Designing a minibinder for a YCII-related protein

An arginine stands out on one helix of our target, a YCII-related domain-containing protein from Actinomycetes. Its long side chain offers both a greasy stem and a hydrogen-bonding tip, with alanines, a tryptophan and glutamates nearby.

Target sequence: MTRYLISFDDGAMDHIPDGDWPAVGEAAHAVTREAIAAGVWVFGGGLERQRASIVATDGTVTDGPFPETKEVVGGFCVVDVPTREEALAWAARTAAACRCAQHVRELMADPETDELLRRAATSTTKES

Starting minibinder, 90 residues: SERDVDILGIFLEDGKIILSVKNEETGRYEPHELDFEEVRKVLEKANRKSLESVREQIEFAVSEYKKQGDKEGLKKMERLYKIIKEVEKQ

Here is the predicted structure of the unmutated complex.
């Protein structure tokens, strides 16, 4: 099992007519519901455009993005699937639903973080 | 059993048609490299939600290959579009 980031660029959905937004939202949620039912959906969402910040290594905070930035993420999800081809198939369905191209990138394995999350979830349900 | 096949998605990888189909014994979607007539046979058994989703994916892919100027991808997706339209009429 490997986690894949499926994302689209900010602005990639700007061509969608205003009247179509309810249908696009419904189609996108249908994909999410299907991924959850298949047990592969980890997390995701759309990103707000209104405010971005850059925090430097000295803690300085400035408005983002950098002026030279060419691509900014507009929305994403993470799926946990056995093959890259399955991730591409989820991305194909998402691209049709959102009416924009999807980027697919593999997440690095992180067993230490996975264990921390597992322990936290077990502690939450242990009170019986 | 007539129209019970569950299809996640369809795409081209290295010019090959990949169809991701649910294996009912394992509950997992598995990729299959298929030619056009094999895709037709699977689509003829697909449930209605899968057909609608695959058609939408093909329509979007046609649009994207046109924008990219990818003539080979476009030709394949237009042929797949013709196939699924024929299946939907049945």

That arginine is the target's Arg93. The binder meets its helix with a sheet and a helix of its own. Every structure and outcome here is a computed prediction, untested at the bench. Each trial makes substitutions in the best binder so far, which we call the template.

Trial 1 makes F11Y, V21E and K85E. The binder's Phe11, on its first strand, rests against target Glu85, Leu88 and Ala89, while its Val21 and Lys85 have no lasting contact. The set is predicted to diminish binding greatly. Tyr11 loses target Glu85, and binder Leu8 stops packing against Arg93. The added hydroxyl may shift the sheet, though a charge at position 21 could also unsettle the fold.

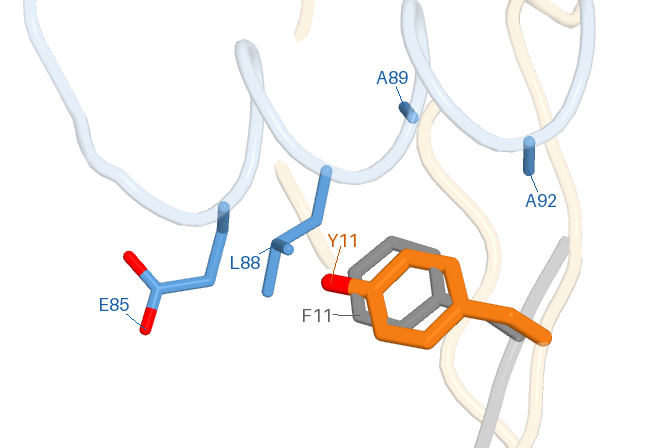
F11Y is shown with the old side chain gray, the new one orange, and target Glu85, Leu88, Ala89 and Ala92 blue. Each close-up shows one of several predicted models, with close polar atoms joined by dashes; the description keeps to bonds found in a majority of the models.

Trial 2 combines R28K, E56D and F60Y. Phe60, on the binder's second helix, lies against target Ala95, Ala96, Arg99 and Cys100. Arg28 only grazes target Met1 and Pro82, and Glu56 target Ala96. Predicted binding falls sharply. The binder can no longer be placed reliably, so no contacts tell us which substitution is responsible.

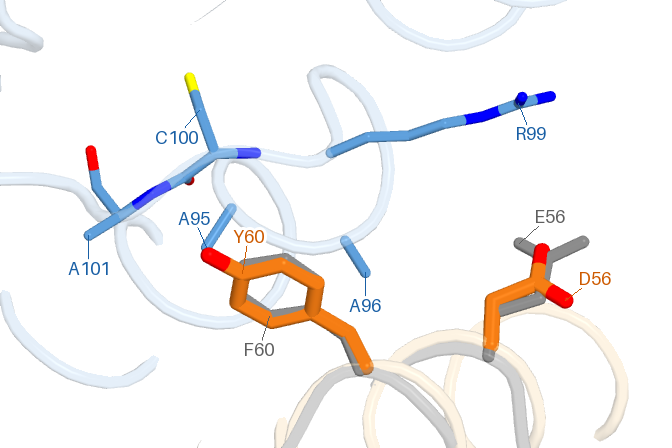
F60Y and E56D appear beside target Ala95, Ala96, Arg99 and Cys100.

Trial 3 brings L8W, Q57M and F60Y. Leu8, on the first strand, nestles against target Ala89, Trp90 and Arg93, and its backbone hydrogen-bonds to the arginine. Gln57, a turn from Phe60, touches target Ala92, Arg93 and Ala96. Binding is predicted to diminish steeply, with no dependable pose. Tryptophan may be too large for the leucine's space.

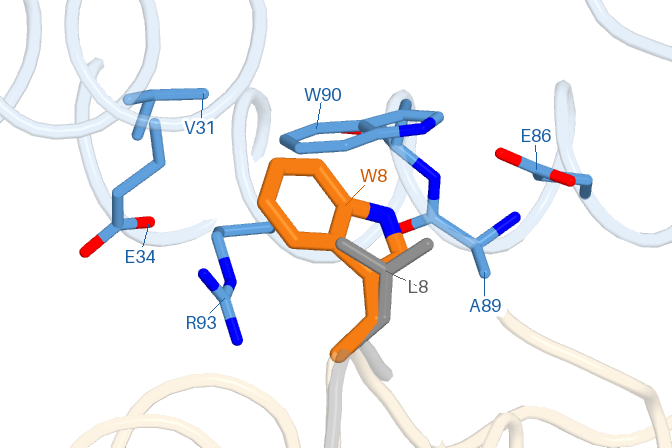
L8W is overlaid on the template's pose near target Ala89, Trp90 and Arg93.

Trial 4 changes the same packing residues with L8W, Q57F and F60P. Again the predicted loss is large, and the placement uncertain. Besides the added bulk at 8 and 57, proline lacks the backbone hydrogen a helix needs and could distort this one.

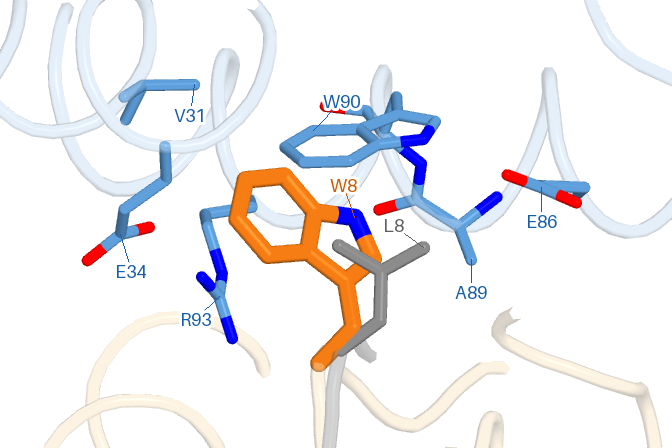
L8W, laid onto the template's pose, faces target Glu86, Ala89, Trp90 and Arg93.

In trial 5 we have L8F, I10Q and S53T. Leu8 sits against target Arg93, Ser53 hydrogen-bonds to it from the second helix, and Ile10 brushes target Ala92. These substitutions are predicted to diminish binding severely. No clear complex emerges, perhaps because a ring and a branched side chain crowd the arginine.

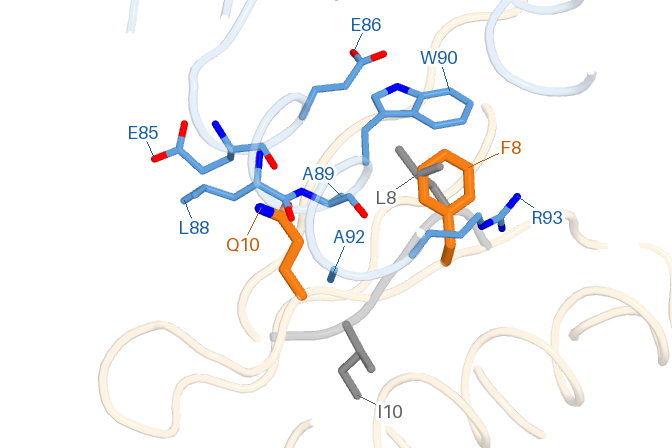
L8F and I10Q are superimposed on the template's pose by target Ala89, Ala92 and Arg93.

Trial 6 tries I7S, I10M and F60E. Ile7, in a binder loop, hydrogen-bonds through its backbone to target Arg93, Ile10 is peripheral, and Phe60 covers the end of the target helix. Modelled binding is greatly diminished, and the pose is unresolved. A charged glutamate is plausibly a poor cover for alanine methyl groups.

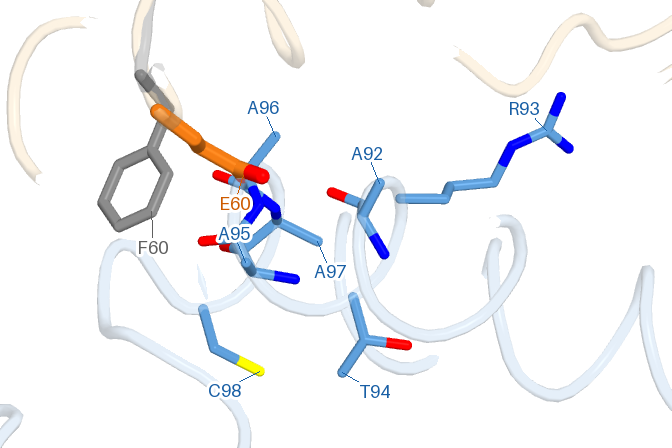
F60E is placed on the template's pose near target Ala92, Ala95 and Ala96.

Trial 7 introduces L8F, F60V and E64W, changing the residues against target Trp90 and Ala96, plus a glutamate that skims target Ala101. The prediction is much weaker binding, without a settled arrangement. Valine may fall short of the surface Phe60 covers, but we cannot separate the effects.

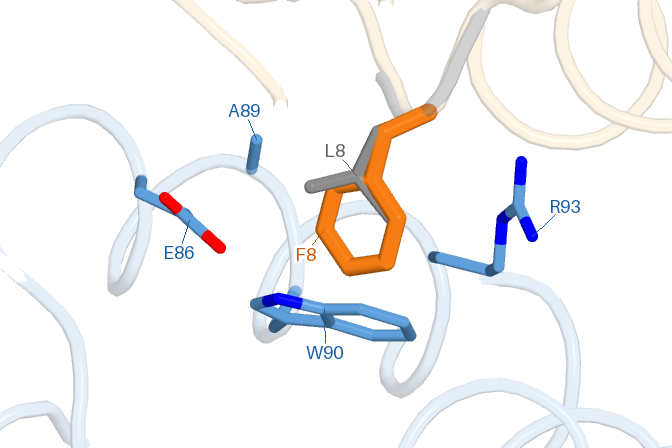
L8F is overlaid on the template's pose beside target Ala89, Trp90 and Arg93.

Trial 8 makes L8V, P31Y and S53Y. Pro31, on the third strand, touches target Glu85, while Leu8 and Ser53 engage target Arg93. This is predicted to diminish binding heavily. With no trustworthy pose, we can only suspect that the tyrosines overfill small spaces.

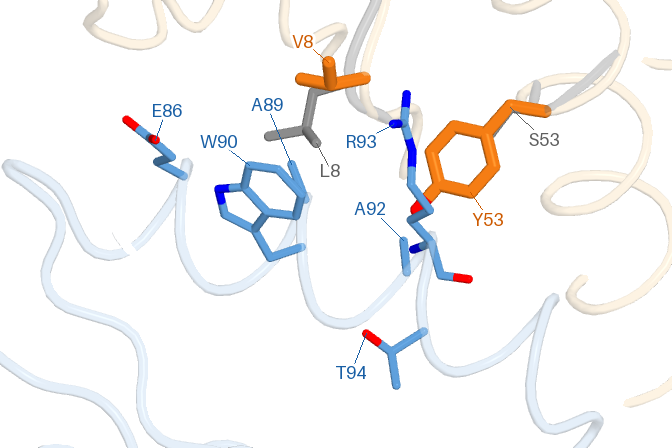
L8V and S53Y, laid onto the template's pose, appear with target Ala89, Trp90 and Arg93.

Trial 9 combines F11V, E13L and E56Q. Phe11 covers target Glu85, Leu88 and Ala89. Glu13, on the same strand, forms a salt bridge with target Arg84 but sits near the like-charged Glu85, and Glu56 grazes target Ala96. Together they are predicted to boost binding. Val11 keeps target Leu88, Leu13 packs against Glu85 and Leu88, and binder Ile18 now reaches Glu85, while Gln56 remains marginal. Relief of repulsion and new nonpolar packing probably outweigh the lost salt bridge. All three substitutions enter the template.

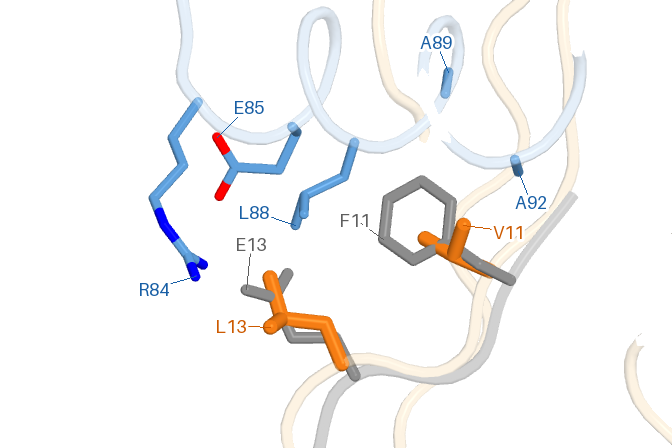
E13L and F11V are shown with target Arg84, Glu85 and Leu88.

Trial 10 brings L8Q, L13Y and S20N. Leu8 lies by target Trp90 and Leu13 by target Leu88, and Ser20, on the second strand, lightly meets target Glu85, Glu86 and Ala89. Predicted binding drops far below the template's, and the docking is uncertain. Making both leucines more polar may spoil their packing.

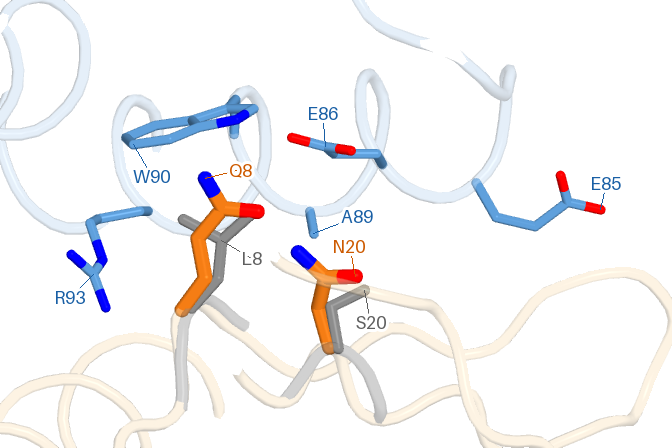
L8Q and S20N are superimposed on the template's pose near target Glu85, Ala89 and Arg93.

Trial 11 tries E2K, S20V and A46G. Ser20 only skirts the target helix, and the binder's loop residues Glu2 and Ala46 make no persistent contact. The result is a predicted boost in binding. Val20 settles against target Ala89, and binder Pro31 gains target Thr83. Valine suits both a strand and a neighbouring methyl group, which may explain the gain, although the loop substitutions could contribute. This becomes the template.

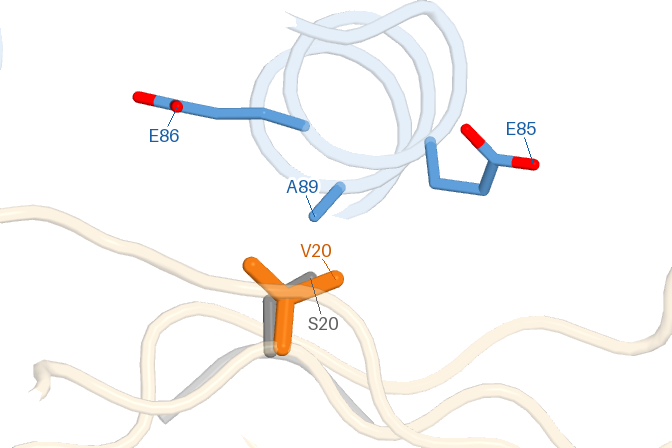
S20V appears opposite target Glu85, Glu86 and Ala89.

Trial 12 makes I18R, V20A and S53Y. Ile18 and Val20, on the second strand, touch target Glu85 and Ala89 respectively, and Ser53 bonds to target Arg93. Binding is predicted to diminish greatly, leaving no reliable pose. Alanine probably gives up packing, and tyrosine may be too long to reproduce the serine's bond.

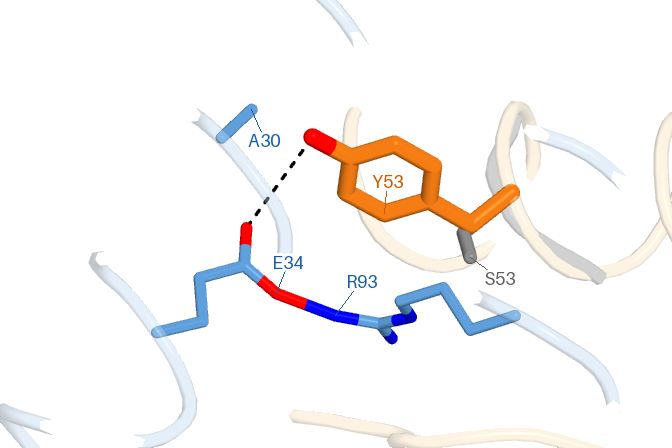
S53Y is shown near target Ala30, Glu34 and Arg93.

In trial 13 the substitutions are L8A, Y29E and Q56A. Tyr29, on the third strand, leans on target Glu86 and Trp90, sharing the tryptophan with Leu8, while Gln56 brushes target Ala96. A large loss of binding is predicted. Ala8 keeps its backbone bond but none of its packing. Glu29 retains the tyrosine's partners and forms a salt bridge with target Arg93, but brings its charge near Glu86. Binder Ile7 and Ser53 lose their bonds to the arginine, and Pro31 loses target Thr83. The salt bridge apparently cannot repay these losses.

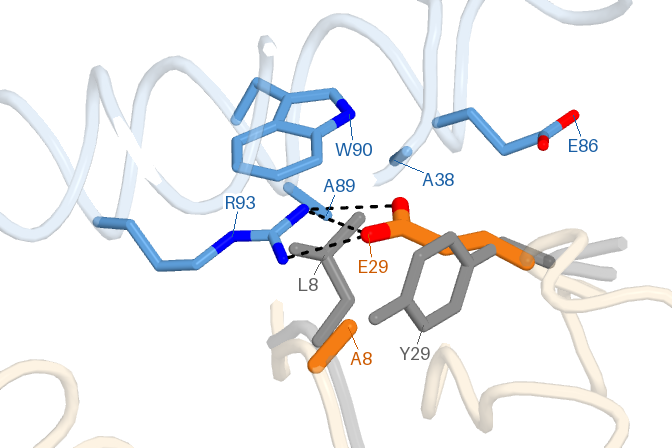
Y29E and L8A appear with target Glu86, Trp90 and Arg93.

Trial 14 combines L8A, V11L and R28G. Leu8 and Val11 lie on the target helix, and Arg28 just reaches target Met1. These too are predicted to diminish binding sharply, with the pose in doubt. Alanine presumably leaves a gap, and glycine may loosen the third strand.

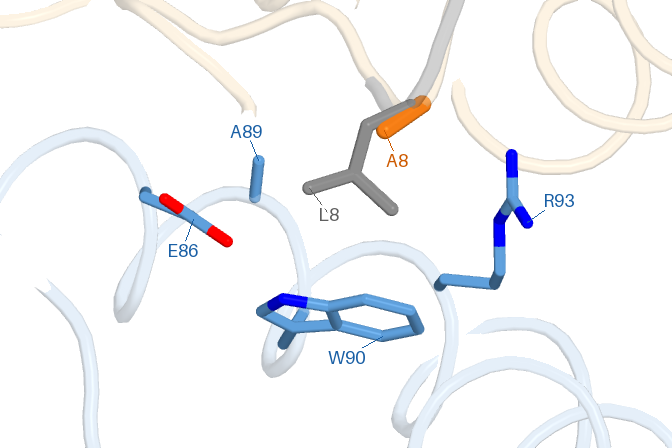
L8A is laid onto the template's pose by target Ala89, Trp90 and Arg93.

Trial 15 introduces L8F, V20K and Y29K, at positions that together cover target Glu86, Ala89, Trp90 and Arg93. Expected binding is much diminished, and no definite placement emerges. Despite the nearby target glutamates, lysines may cost too much to bury against alanine and tryptophan.

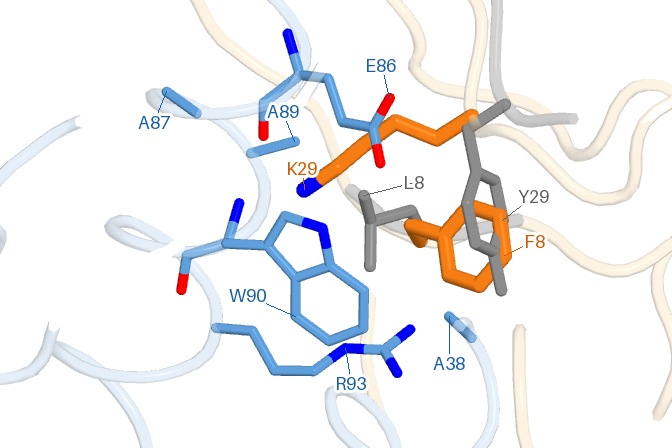
L8F and Y29K are overlaid on the template's pose with target Glu86, Ala89 and Trp90.

Trial 16 makes L13F, K49L and F60Y. Leu13 touches target Glu85 and Leu88, Phe60 covers the helix end and following loop, and binder Lys49 has no steady partner. Binding is predicted to diminish steeply. Yet the old packing survives, Phe13 adds target Arg84, and Tyr60 hydrogen-bonds to the backbone of target Cys100 and Ala101. The contacts do not explain this result.

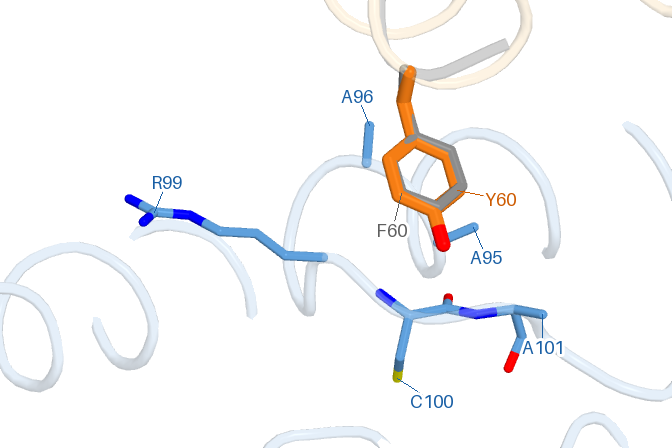
F60Y is shown beside target Ala96, Arg99, Cys100 and Ala101.

Trial 17 brings V11Y, G46A and S53E. Val11 rests on target Leu88, Ser53 bonds to target Arg93, and Gly46 has no regular contact. Predicted binding suffers badly. Tyr11 spreads over target Glu85, Leu88 and Ala89 and bonds to the Glu85 backbone, but binder Leu8, Leu13 and Ile18 lose their packing with Arg93, Leu88 and Glu85 respectively. Glu53 gives up the arginine and lies near target Glu34. Crowding and repulsion are both plausible causes.

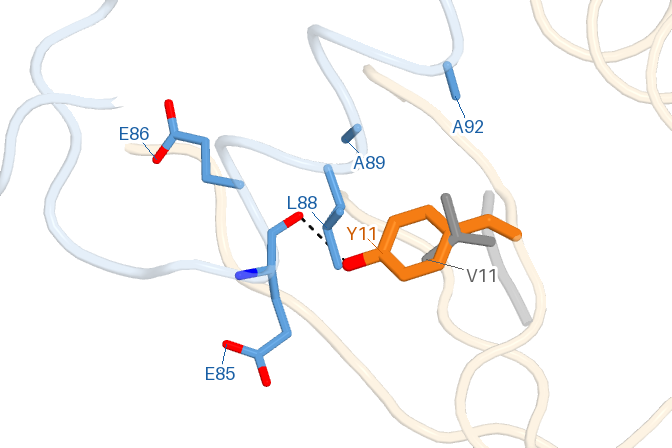
V11Y appears with target Glu85, Glu86, Leu88 and Ala89.

Trial 18 tries I7Q, L8H and V11I. Ile7 and Leu8 hold target Arg93 through their backbones, and Val11 meets target Leu88. The combination is predicted to diminish binding greatly, and its pose is ambiguous. Polar histidine may be a poor replacement for leucine's hydrocarbon surface.

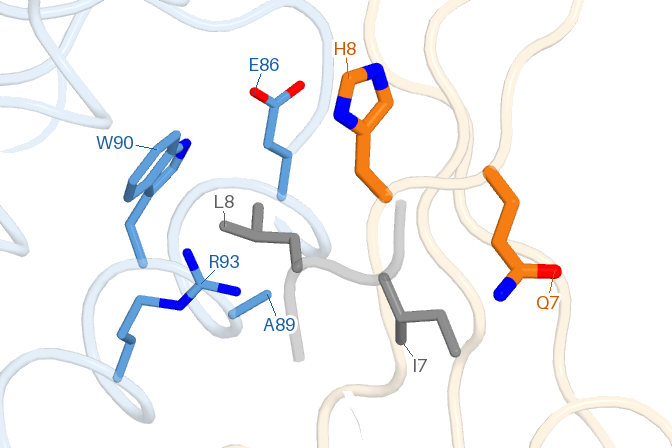
L8H and I7Q are placed on the template's pose near target Ala89, Trp90 and Arg93.

Trial 19 combines V11Y, P31A and K49E. Val11 touches target Leu88, Pro31 touches target Thr83 and Glu85, and Lys49 has no stable contact. Computed binding is far weaker. Ala31 keeps only Glu85. Tyr11 again bonds to the target's Glu85 backbone, and binder Leu8, Leu13 and Ile18 lose the same packing as in trial 17. That repetition suggests the ring props the sheet away from the helix.

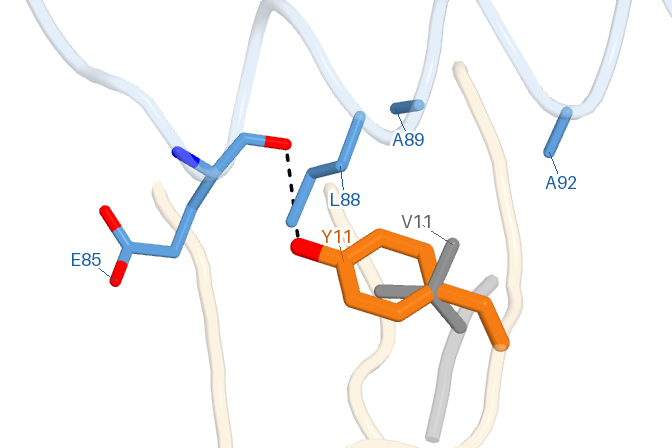
V11Y is shown against target Glu85, Leu88, Ala89 and Ala92.

The best design overall comes from trial 11. It carries E2K, F11V, E13L, S20V, A46G and E56Q, which together are predicted to boost binding greatly over the start.

Final sequence: SKRDVDILGIVLLDGKIILVVKNEETGRYEPHELDFEEVRKVLEKGNRKSLESVRQQIEFAVSEYKKQGDKEGLKKMERLYKIIKEVEKQ

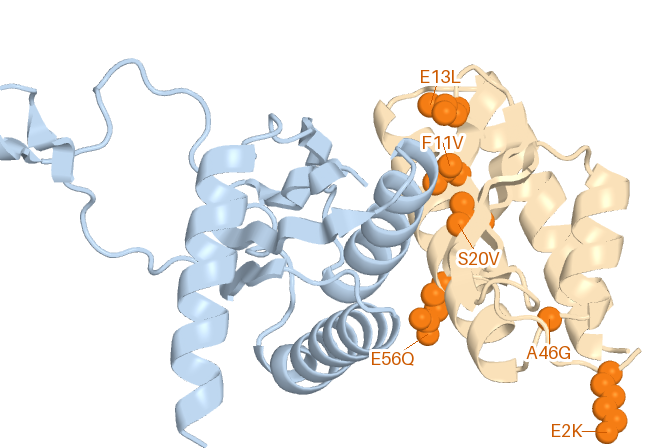
The whole final complex has the target in pale blue and the binder in pale orange, with side chains that differ from the start as orange spheres.

So what does this target want? The predictions favor a binder that holds target Arg93 through the backbone at positions 7 and 8 and a small hydrogen-bonding serine at 53. They favor compact nonpolar side chains across the sheet: Leu8 against target Ala89, Trp90 and Arg93, Val11 and Leu13 against target Leu88, Ile18 against target Glu85, and Val20 against target Ala89. Around these, the binder's Tyr29 covers target Glu86 and Trp90, its Pro31 meets Thr83 and Glu85, its Gln57 lies along Ala92 and Arg93, and its Phe60 sets a plain aromatic ring over the end of the helix.

The predictions disfavor designs that replace Leu8, Ser53 or Phe60, put tyrosine at 11, or bring charge into the packed face, especially acids near the target's glutamates. Because the substitutions come in groups, each of these preferences is an inference. Across the trials, an extra hydrogen bond or salt bridge does not by itself signal better predicted binding, and the favored designs lay modest nonpolar side chains against the helix while leaving the arginine's partners in place.